The target was a LytTR family transcriptional regulator DNA-binding domain-containing protein from Paenibacillus.

Target sequence: MLEVIRELDKHTVETVQLAADAVWFMEYDRRKDRIVIHAQDSIYYMKGSIKHLEIHLRDEGYRFLEVDRGTLINADNIVWINLVRKEAFFEPYPTRKSKRCGIAHHRFLNTVDELHRMNPSLSITSPA

Starting minibinder sequence: MEEKITIPGDPNKKDGPMKITLHFTGDVPDEQEERDAEIMVDYFIELRKRRPAATLEFNLEGVSKSNPSKLAYARRLVKKFKKRIKESAQ

Predicted structure:
Amino acid sequence: MLEVIRELDKHTVETVQLAADAVWFMEYDRRKDRIVIHAQDSIYYMKGSIKHLEIHLRDEGYRFLEVDRGTLINADNIVWINLVRKEAFFEPYPTRKSKRCGIAHHRFLNTVDELHRMNPSLSITSPA
Amino acid sequence: MEEKITIPGDPNKKDGPMKITLHFTGDVPDEQEERDAEIMVDYFIELRKRRPAATLEFNLEGVSKSNPSKLAYARRLVKKFKKRIKESAQ
Repeated sequence: MLEVIRELDKHTVETVQLAADAVWFMEYDRRKDRIVIHAQDSIYYMKGSIKHLEIHLRDEGYRFLEVDRGTLINADNIVWINLVRKEAFFEPYPTRKSKRCGIAHHRFLNTVDELHRMNPSLSITSPA
Repeated sequence: MEEKITIPGDPNKKDGPMKITLHFTGDVPDEQEERDAEIMVDYFIELRKRRPAATLEFNLEGVSKSNPSKLAYARRLVKKFKKRIKESAQ
């Protein structure tokens, strides 16, 4: 579904097709002018406009939402949200190293409400 | 040892359920626990205000499995929320 780049080592890249439902979240890296795509055990990259990508994915029926400037989250992969730290997690028992996606503090309530409407099974918790 | 606590929403309106899972996996000083509890309850109150018809389902299974010493704290958190809802329904 998405044509993305995977870095095999510092001099070798591979173009791969990534299913959109495997994406946990993505964020724009202004320094390197690229979109960084986070999945469960992997990181991918692509060029382009993150806003155009959001529109395209939503037109295809995927439930991506901008939760911070330059950050898209896949609502279908959120397992729970930390109410104190305002972070989304994608696995049930996260550790300190678990991937997480920050949600903008100033619109947190509105964002969580929209995420829950997109994914009614969303859990909201307080982590350690 | 599963525990779910359900707080029904307004029966005259339609909305889906909201699932709220409690997890406490770290050591938190007693002083910090109370501040965190106030933050969380304030947030639940705001969620309630935004979705008054939604049934709230609190799930304490994660606490029972991973940090059973915090189960009493988790129950107090939900009880505090219930009390605040009752007081605001006047």

Every structure and every effect on binding described here was a computed prediction, plausible perhaps, but never measured.

The first round tried His23→Glu on the binder's second strand, where the histidine lay against the target's Tyr93 and Thr125. Computed binding hardly moved, and the starting design remained the baseline. The glutamate stayed beside Thr125 and made a backbone hydrogen bond to it, but did not reach Tyr93. Together with a few changes elsewhere, the gains and losses apparently cancelled.

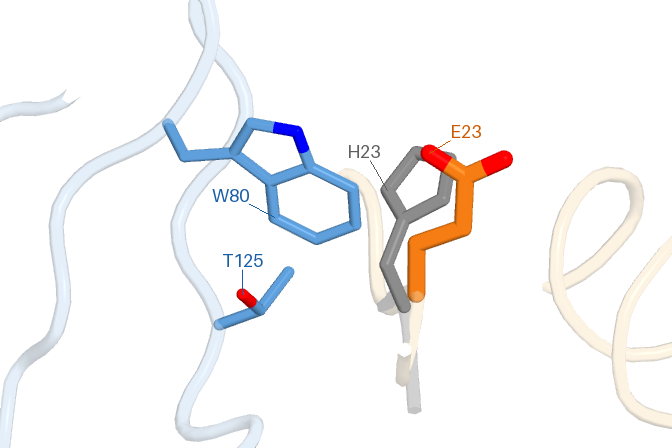
His23→Glu near target Trp80 and Thr125, with the old binder laid onto the new pose, the old side chain gray, the new one orange and target residues blue. The close-ups each come from a single predicted structure, whose polar contacts are dashed; a bond that most other predictions lack is treated as absent in the text.

Met40→Phe altered a residue of the binder's first helix that touched the target's Ser126. The variant was a poorer predicted binder and was dropped. It could not be placed reliably on the target, so its contacts were unknown, but a rigid ring may have been harder to accommodate than a flexible methionine.

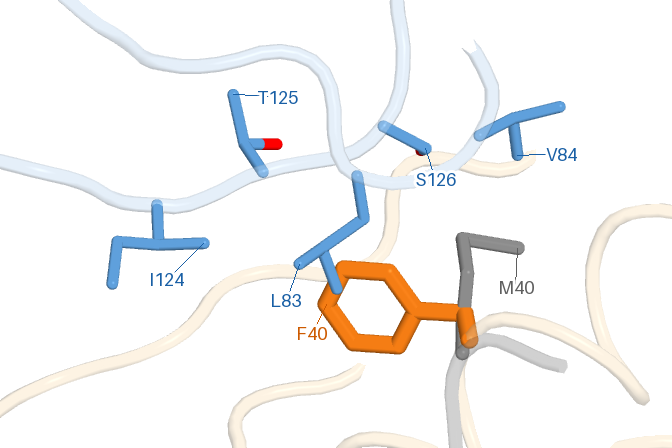
Met40→Phe with target Leu83, Val84, Ile124, Thr125 and Ser126.

In the loop after the second strand, Phe24→Met replaced a ring that also rested on the target's Ser126. The modelled interaction was about as strong as before, and the baseline stood. Methionine kept that contact, while binder His23 added a backbone hydrogen bond to target Thr125. The position did not seem to need an aromatic side chain.

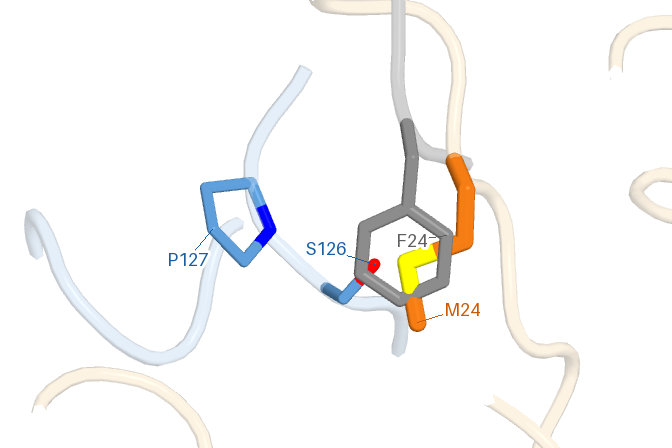
Phe24→Met beside target Ser126 and Pro127.

Next came Lys19→Phe, at a second-strand residue whose main chain was hydrogen-bonded to that of the target's Ile124. This substitution was expected to reduce affinity and was not kept. No dependable pose emerged. Since phenylalanine could in principle make the same backbone bond, the old contact did not explain the loss.

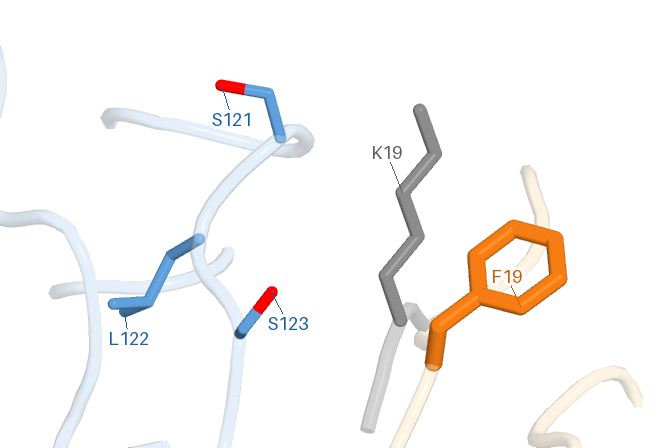
Lys19→Phe alongside target Ser121, Leu122 and Ser123.

The fifth round made Tyr43→Ile in the first helix, where the tyrosine spanned the target's hydrophobic Leu83, Phe108 and Leu109. The modelled interface improved greatly, and this design became the baseline. Of those residues, isoleucine touched only Leu83, but the binder's second strand engaged differently. Its Ile20 now met target Leu83, and its Thr21 traded a hydrogen bond to target Ser123 for backbone bonds with Thr125 and Ser126. Binder His23 and Phe44 lost their contacts with target Tyr93 and Leu83, respectively. The bulky tyrosine had probably propped the partners apart, and a smaller side chain let the strand pair more fully with the target's backbone.

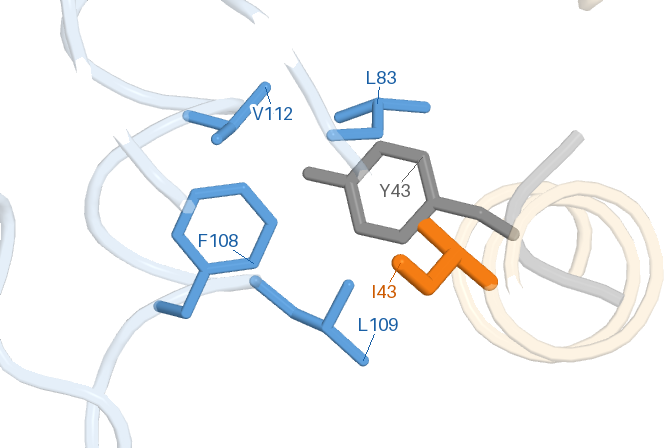
Tyr43→Ile with target Leu83, Phe108, Leu109 and Val112.

Ile20→Leu then changed the strand residue that sat against the target's Leu83 and Ile124. Computed binding went down, so isoleucine stayed. Leucine reached the same partners, leaving no explanation in the contacts, although the preference of β-branched residues for strands might have contributed.

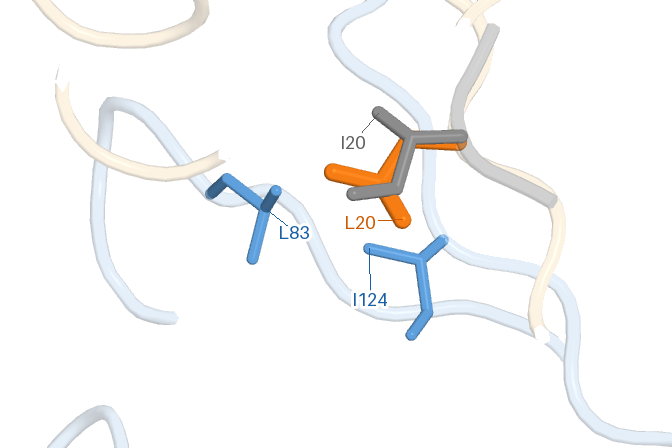
Ile20→Leu next to target Leu83 and Ile124.

On the same strand, Met18→Gln replaced a side chain in contact with the target's His116 and Ile124. The result was a much poorer predicted binder, and it was discarded. Its position on the target was uncertain. Glutamine has roughly methionine's length but ends in a polar amide, which suggested that this site depended on nonpolar contact.

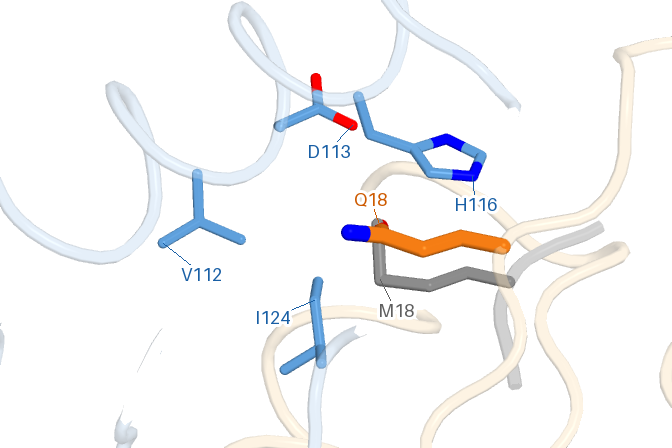
Met18→Gln with target Val112, Asp113, His116 and Ile124.

The eighth round introduced Glu46→Phe, where the first-helix glutamate leaned on the target's Leu109. The modelled interaction got far weaker, and the baseline was retained. Phenylalanine still touched Leu109, but binder Arg50, one helical turn along, no longer did. The ring may have crowded out its neighbour, even though it looked like a natural chemical partner for a leucine.

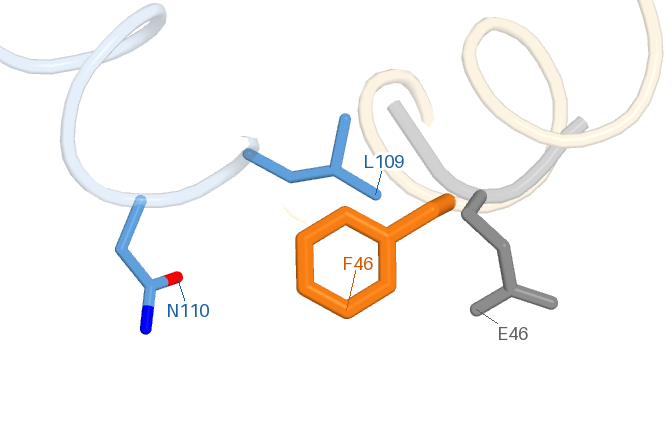
Glu46→Phe beside target Leu109 and Asn110.

Earlier in that helix, Asp36→Thr removed the charge from a residue lying against the target's Val84. Predicted affinity was essentially unchanged, and the substitution was not carried forward. Threonine only grazed Val84, while a salt bridge appeared between binder Asp15 and target Arg117. Either these changes offset each other or neither mattered much.

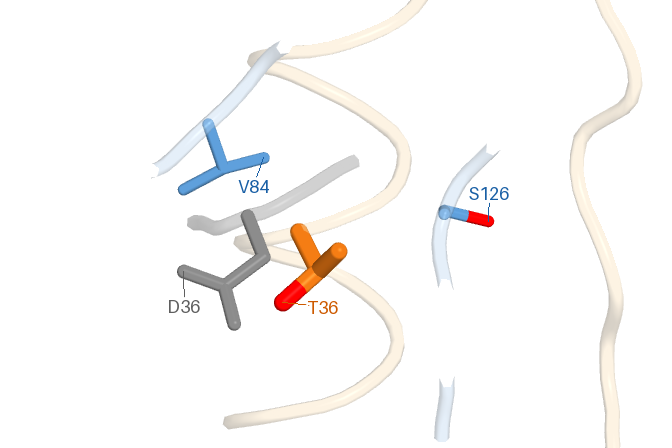
Asp36→Thr near target Val84 and Ser126.

The tenth round returned to binder position 43 with Ile43→Thr, the isoleucine having touched the target's Leu83. Computed binding went up, making this the new baseline. Threonine preserved the Leu83 contact, and binder His23 gained one with target Ala128. Because threonine is also β-branched but smaller and more polar, the sequence from tyrosine to isoleucine to threonine suggested that compactness counted for more here than hydrophobic surface.

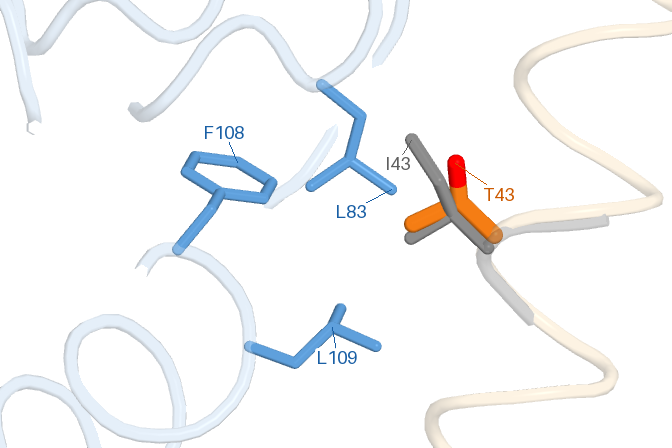
Ile43→Thr with target Leu83, Phe108 and Leu109.

Met40→Phe was tried again on this background, in which the methionine contacted the target's Leu83, Val84, Thr125 and Ser126. The modelled interface deteriorated sharply, and methionine was kept. The ring held all of those partners, but contacts farther along the binder gave way. Glu46 left target Leu109, and binder Arg51 lost its hydrogen bonds to the target's His116 and Asp113 backbone. Extra bulk at position 40 plausibly levered the far end of the helix out of place.

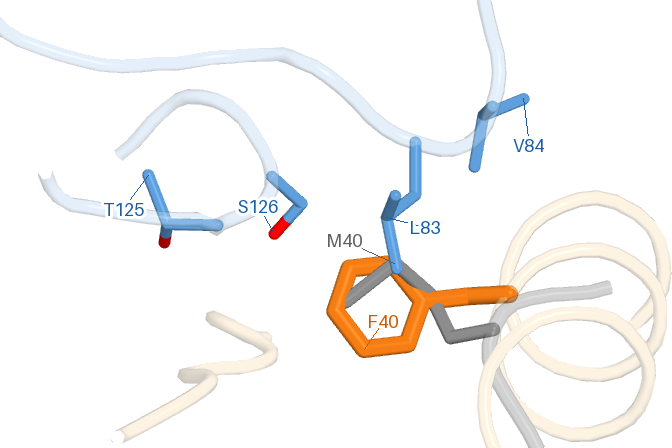
Met40→Phe on the Thr43 background, with target Leu83, Val84, Thr125 and Ser126.

Glu33→Arg reversed a charge near the start of the first helix, at a residue with no persistent target contact. It was expected to reduce affinity substantially and was set aside. Arginine found no lasting partner either. Elsewhere, binder His23 and Met40 lost interactions with target Thr125, and binder Arg51 lost its bond to the target's Asp113 backbone, although binder Lys19 and Leu47 gained contacts with target Ile124 and Val112. The effect was presumably indirect, perhaps through the binder's own charge balance.

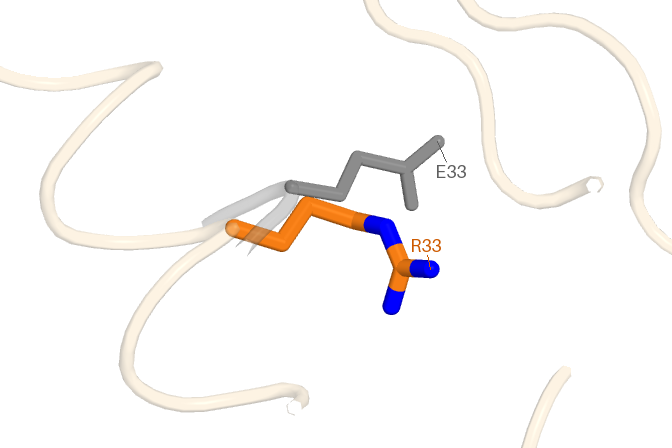
Glu33→Arg, with no target residue close enough to be drawn.

With Asp27→Glu, a binder loop residue that stayed clear of the target grew by one methylene group. Computed binding held level, and the baseline did not change. The glutamate likewise remained off the interface, so a conservative exchange there probably had little to disturb.

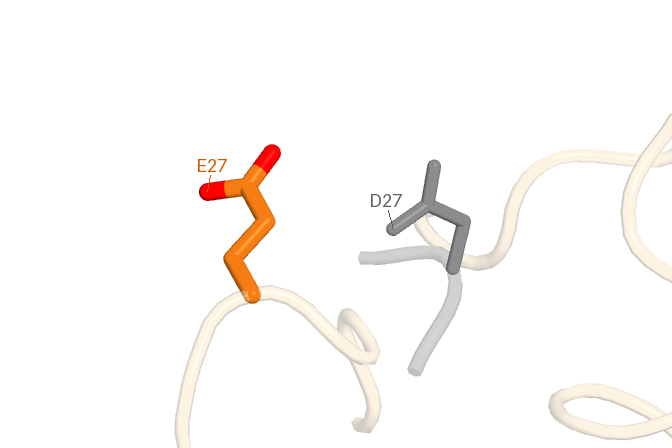
Asp27→Glu, with the old binder laid onto the new pose and no target residue near enough to show.

The fourteenth round made Arg50→Gly at the end of the first helix. The arginine had lain along the target's Leu109 and hydrogen-bonded to its Asn110. The modelled interaction became much weaker, and the variant was dropped. Glycine made no lasting contact. Binder His23 and Arg51 also slipped off target Ala128 and Arg117, while binder Leu47 picked up target Val112. Uncovering Leu109 was a likely cost, and glycine may have loosened the helix as well.

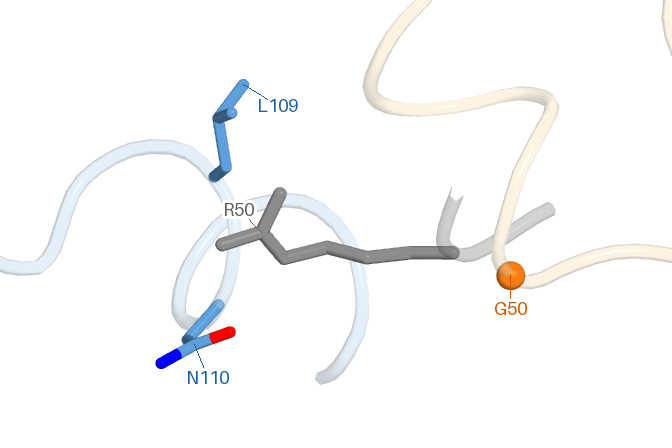
Arg50→Gly next to target Leu109 and Asn110.

Back on the second strand, His23→Asn replaced a residue that hydrogen-bonded to the target's Thr125, made a backbone bond to Ser126 and touched Ala128. The variant was neither a better nor a poorer predicted binder, so histidine remained. Asparagine reproduced the hydrogen bonds and gave up only Ala128, implying that the ring itself added little.

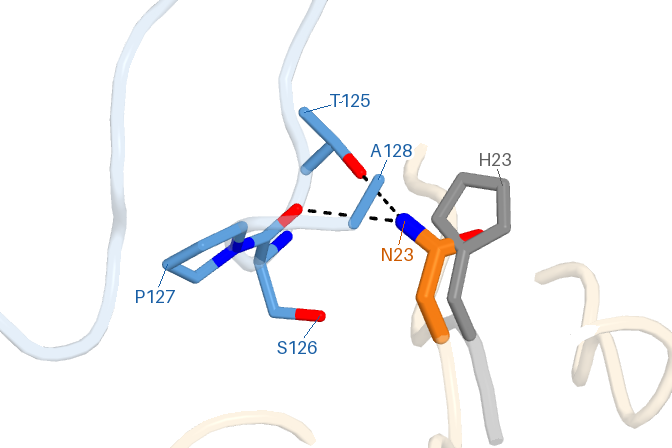
His23→Asn along target Thr125, Ser126, Pro127 and Ala128.

Met18→Gly took away the binder side chain that lay against the target's His116 and Ile124. Computed binding fell steeply, and the baseline stood. As with glutamine, no well-defined complex was obtained. The two results together pointed to a need for a sizeable nonpolar group here, though glycine could also have destabilized the strand.

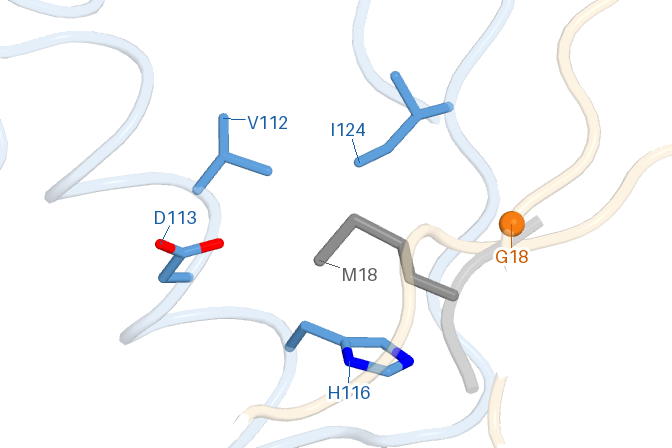
Met18→Gly with target Val112, Asp113, His116 and Ile124.

Gln32→Tyr placed an aromatic ring early in the first helix, where the glutamine had no regular partner on the target. The modelled interface deteriorated, and the substitution was not adopted. Tyrosine formed no stable interaction with the target either, so the contacts left this result unexplained.

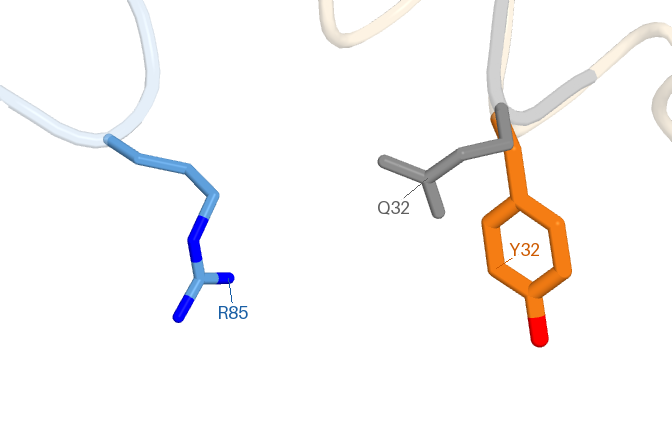
Gln32→Tyr in the vicinity of target Arg85.

The eighteenth round, Arg50→Glu, reversed the charge of the helix residue that met the target's Leu109 and Asn110. This gave a far poorer predicted binder, which was rejected. Its binding arrangement could not be trusted, but a carboxylate would probably have covered Leu109 poorly, and it may have been repelled by the target's nearby Asp113.

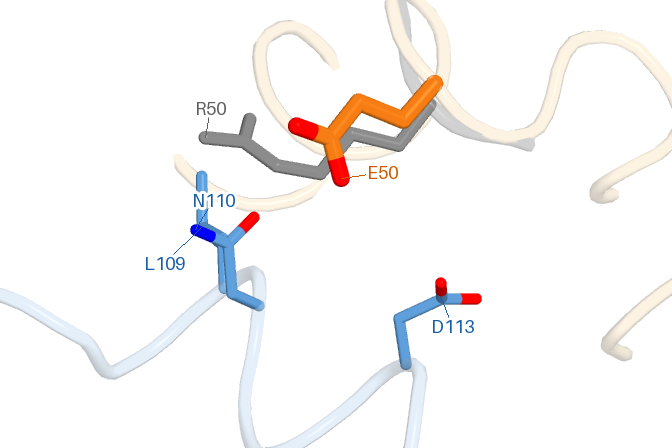
Arg50→Glu laid onto the earlier design's pose, with target Leu109, Asn110 and Asp113.

Arg50→Leu put a branched hydrocarbon in place of the same arginine, with its contact to the target's Leu109 and its hydrogen bond to Asn110. The substitution was expected to enhance affinity and entered the baseline. Leucine could not make that hydrogen bond, but it nestled against both target residues. Set beside glycine and glutamate, this suggested that the useful part of arginine had been its aliphatic stem, a role that helix-favoring leucine filled better.

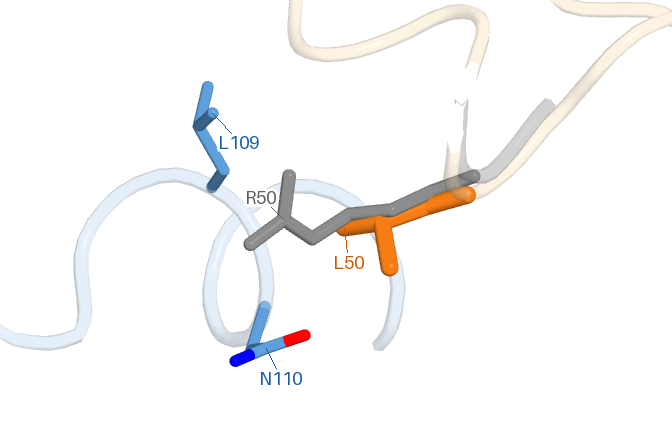
Arg50→Leu beside target Leu109 and Asn110.

That design was the best of the run. It differed from the start only by Tyr43→Thr, reached by way of isoleucine, and Arg50→Leu, yet it was a far better predicted binder, with a confidently modelled interface.

Final sequence: MEEKITIPGDPNKKDGPMKITLHFTGDVPDEQEERDAEIMVDTFIELRKLRPAATLEFNLEGVSKSNPSKLAYARRLVKKFKKRIKESAQ

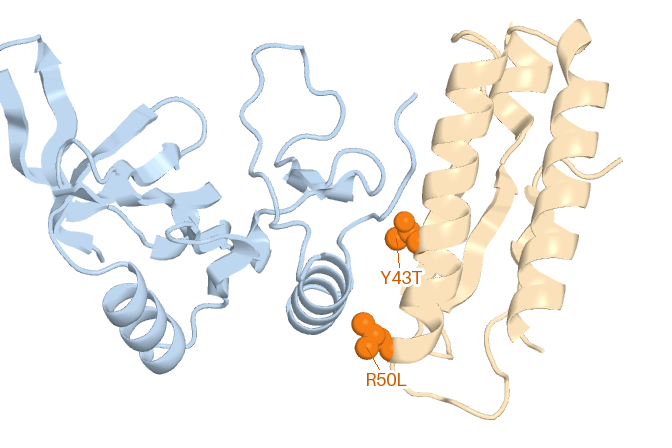
The whole final complex, with the target pale blue, the binder pale orange and the side chains that differ from the start as orange spheres.

Overall, the predictions favored a binder that laid a strand along the target's C-terminal segment and a helix across its Leu83, Val84 and Leu109. On the strand, binder Thr21 paired its backbone with target Ile124 and Ser126, and binder His23 added a backbone bond to Ser126. The important side chains there appeared to be nonpolar: Met18, against target His116 and Ile124, tolerated neither glutamine nor glycine, and Ile20, against target Ile124, was preferred even to leucine. Binder positions 23 and 24 were more forgiving.

On the binder's helix, the predictions favored side chains sized to the available room. These were a flexible methionine at 40, bridging target Leu83 and Val84 to Thr125 and Ser126, a compact residue such as threonine at 43 against target Leu83, and an aliphatic leucine at 50 over target Leu109 and Asn110. Around them, binder Asp36 and Ile39 covered target Val84, and binder Glu46 and Leu47 flanked target Leu109. Polar contacts from the loops completed the site, with binder Arg51 engaging target Asp113 and His116 and binder Asp15 pairing with target Arg117, though neither loop residue was tested by substitution.

The modelled results argued against aromatic bulk at binder positions 40, 43 and 46, and against glycine or a negative charge at 50. For less evident reasons they also disfavored phenylalanine at 19, tyrosine at 32 and arginine at 33, so even a position with no direct hold on the target was not necessarily free to change.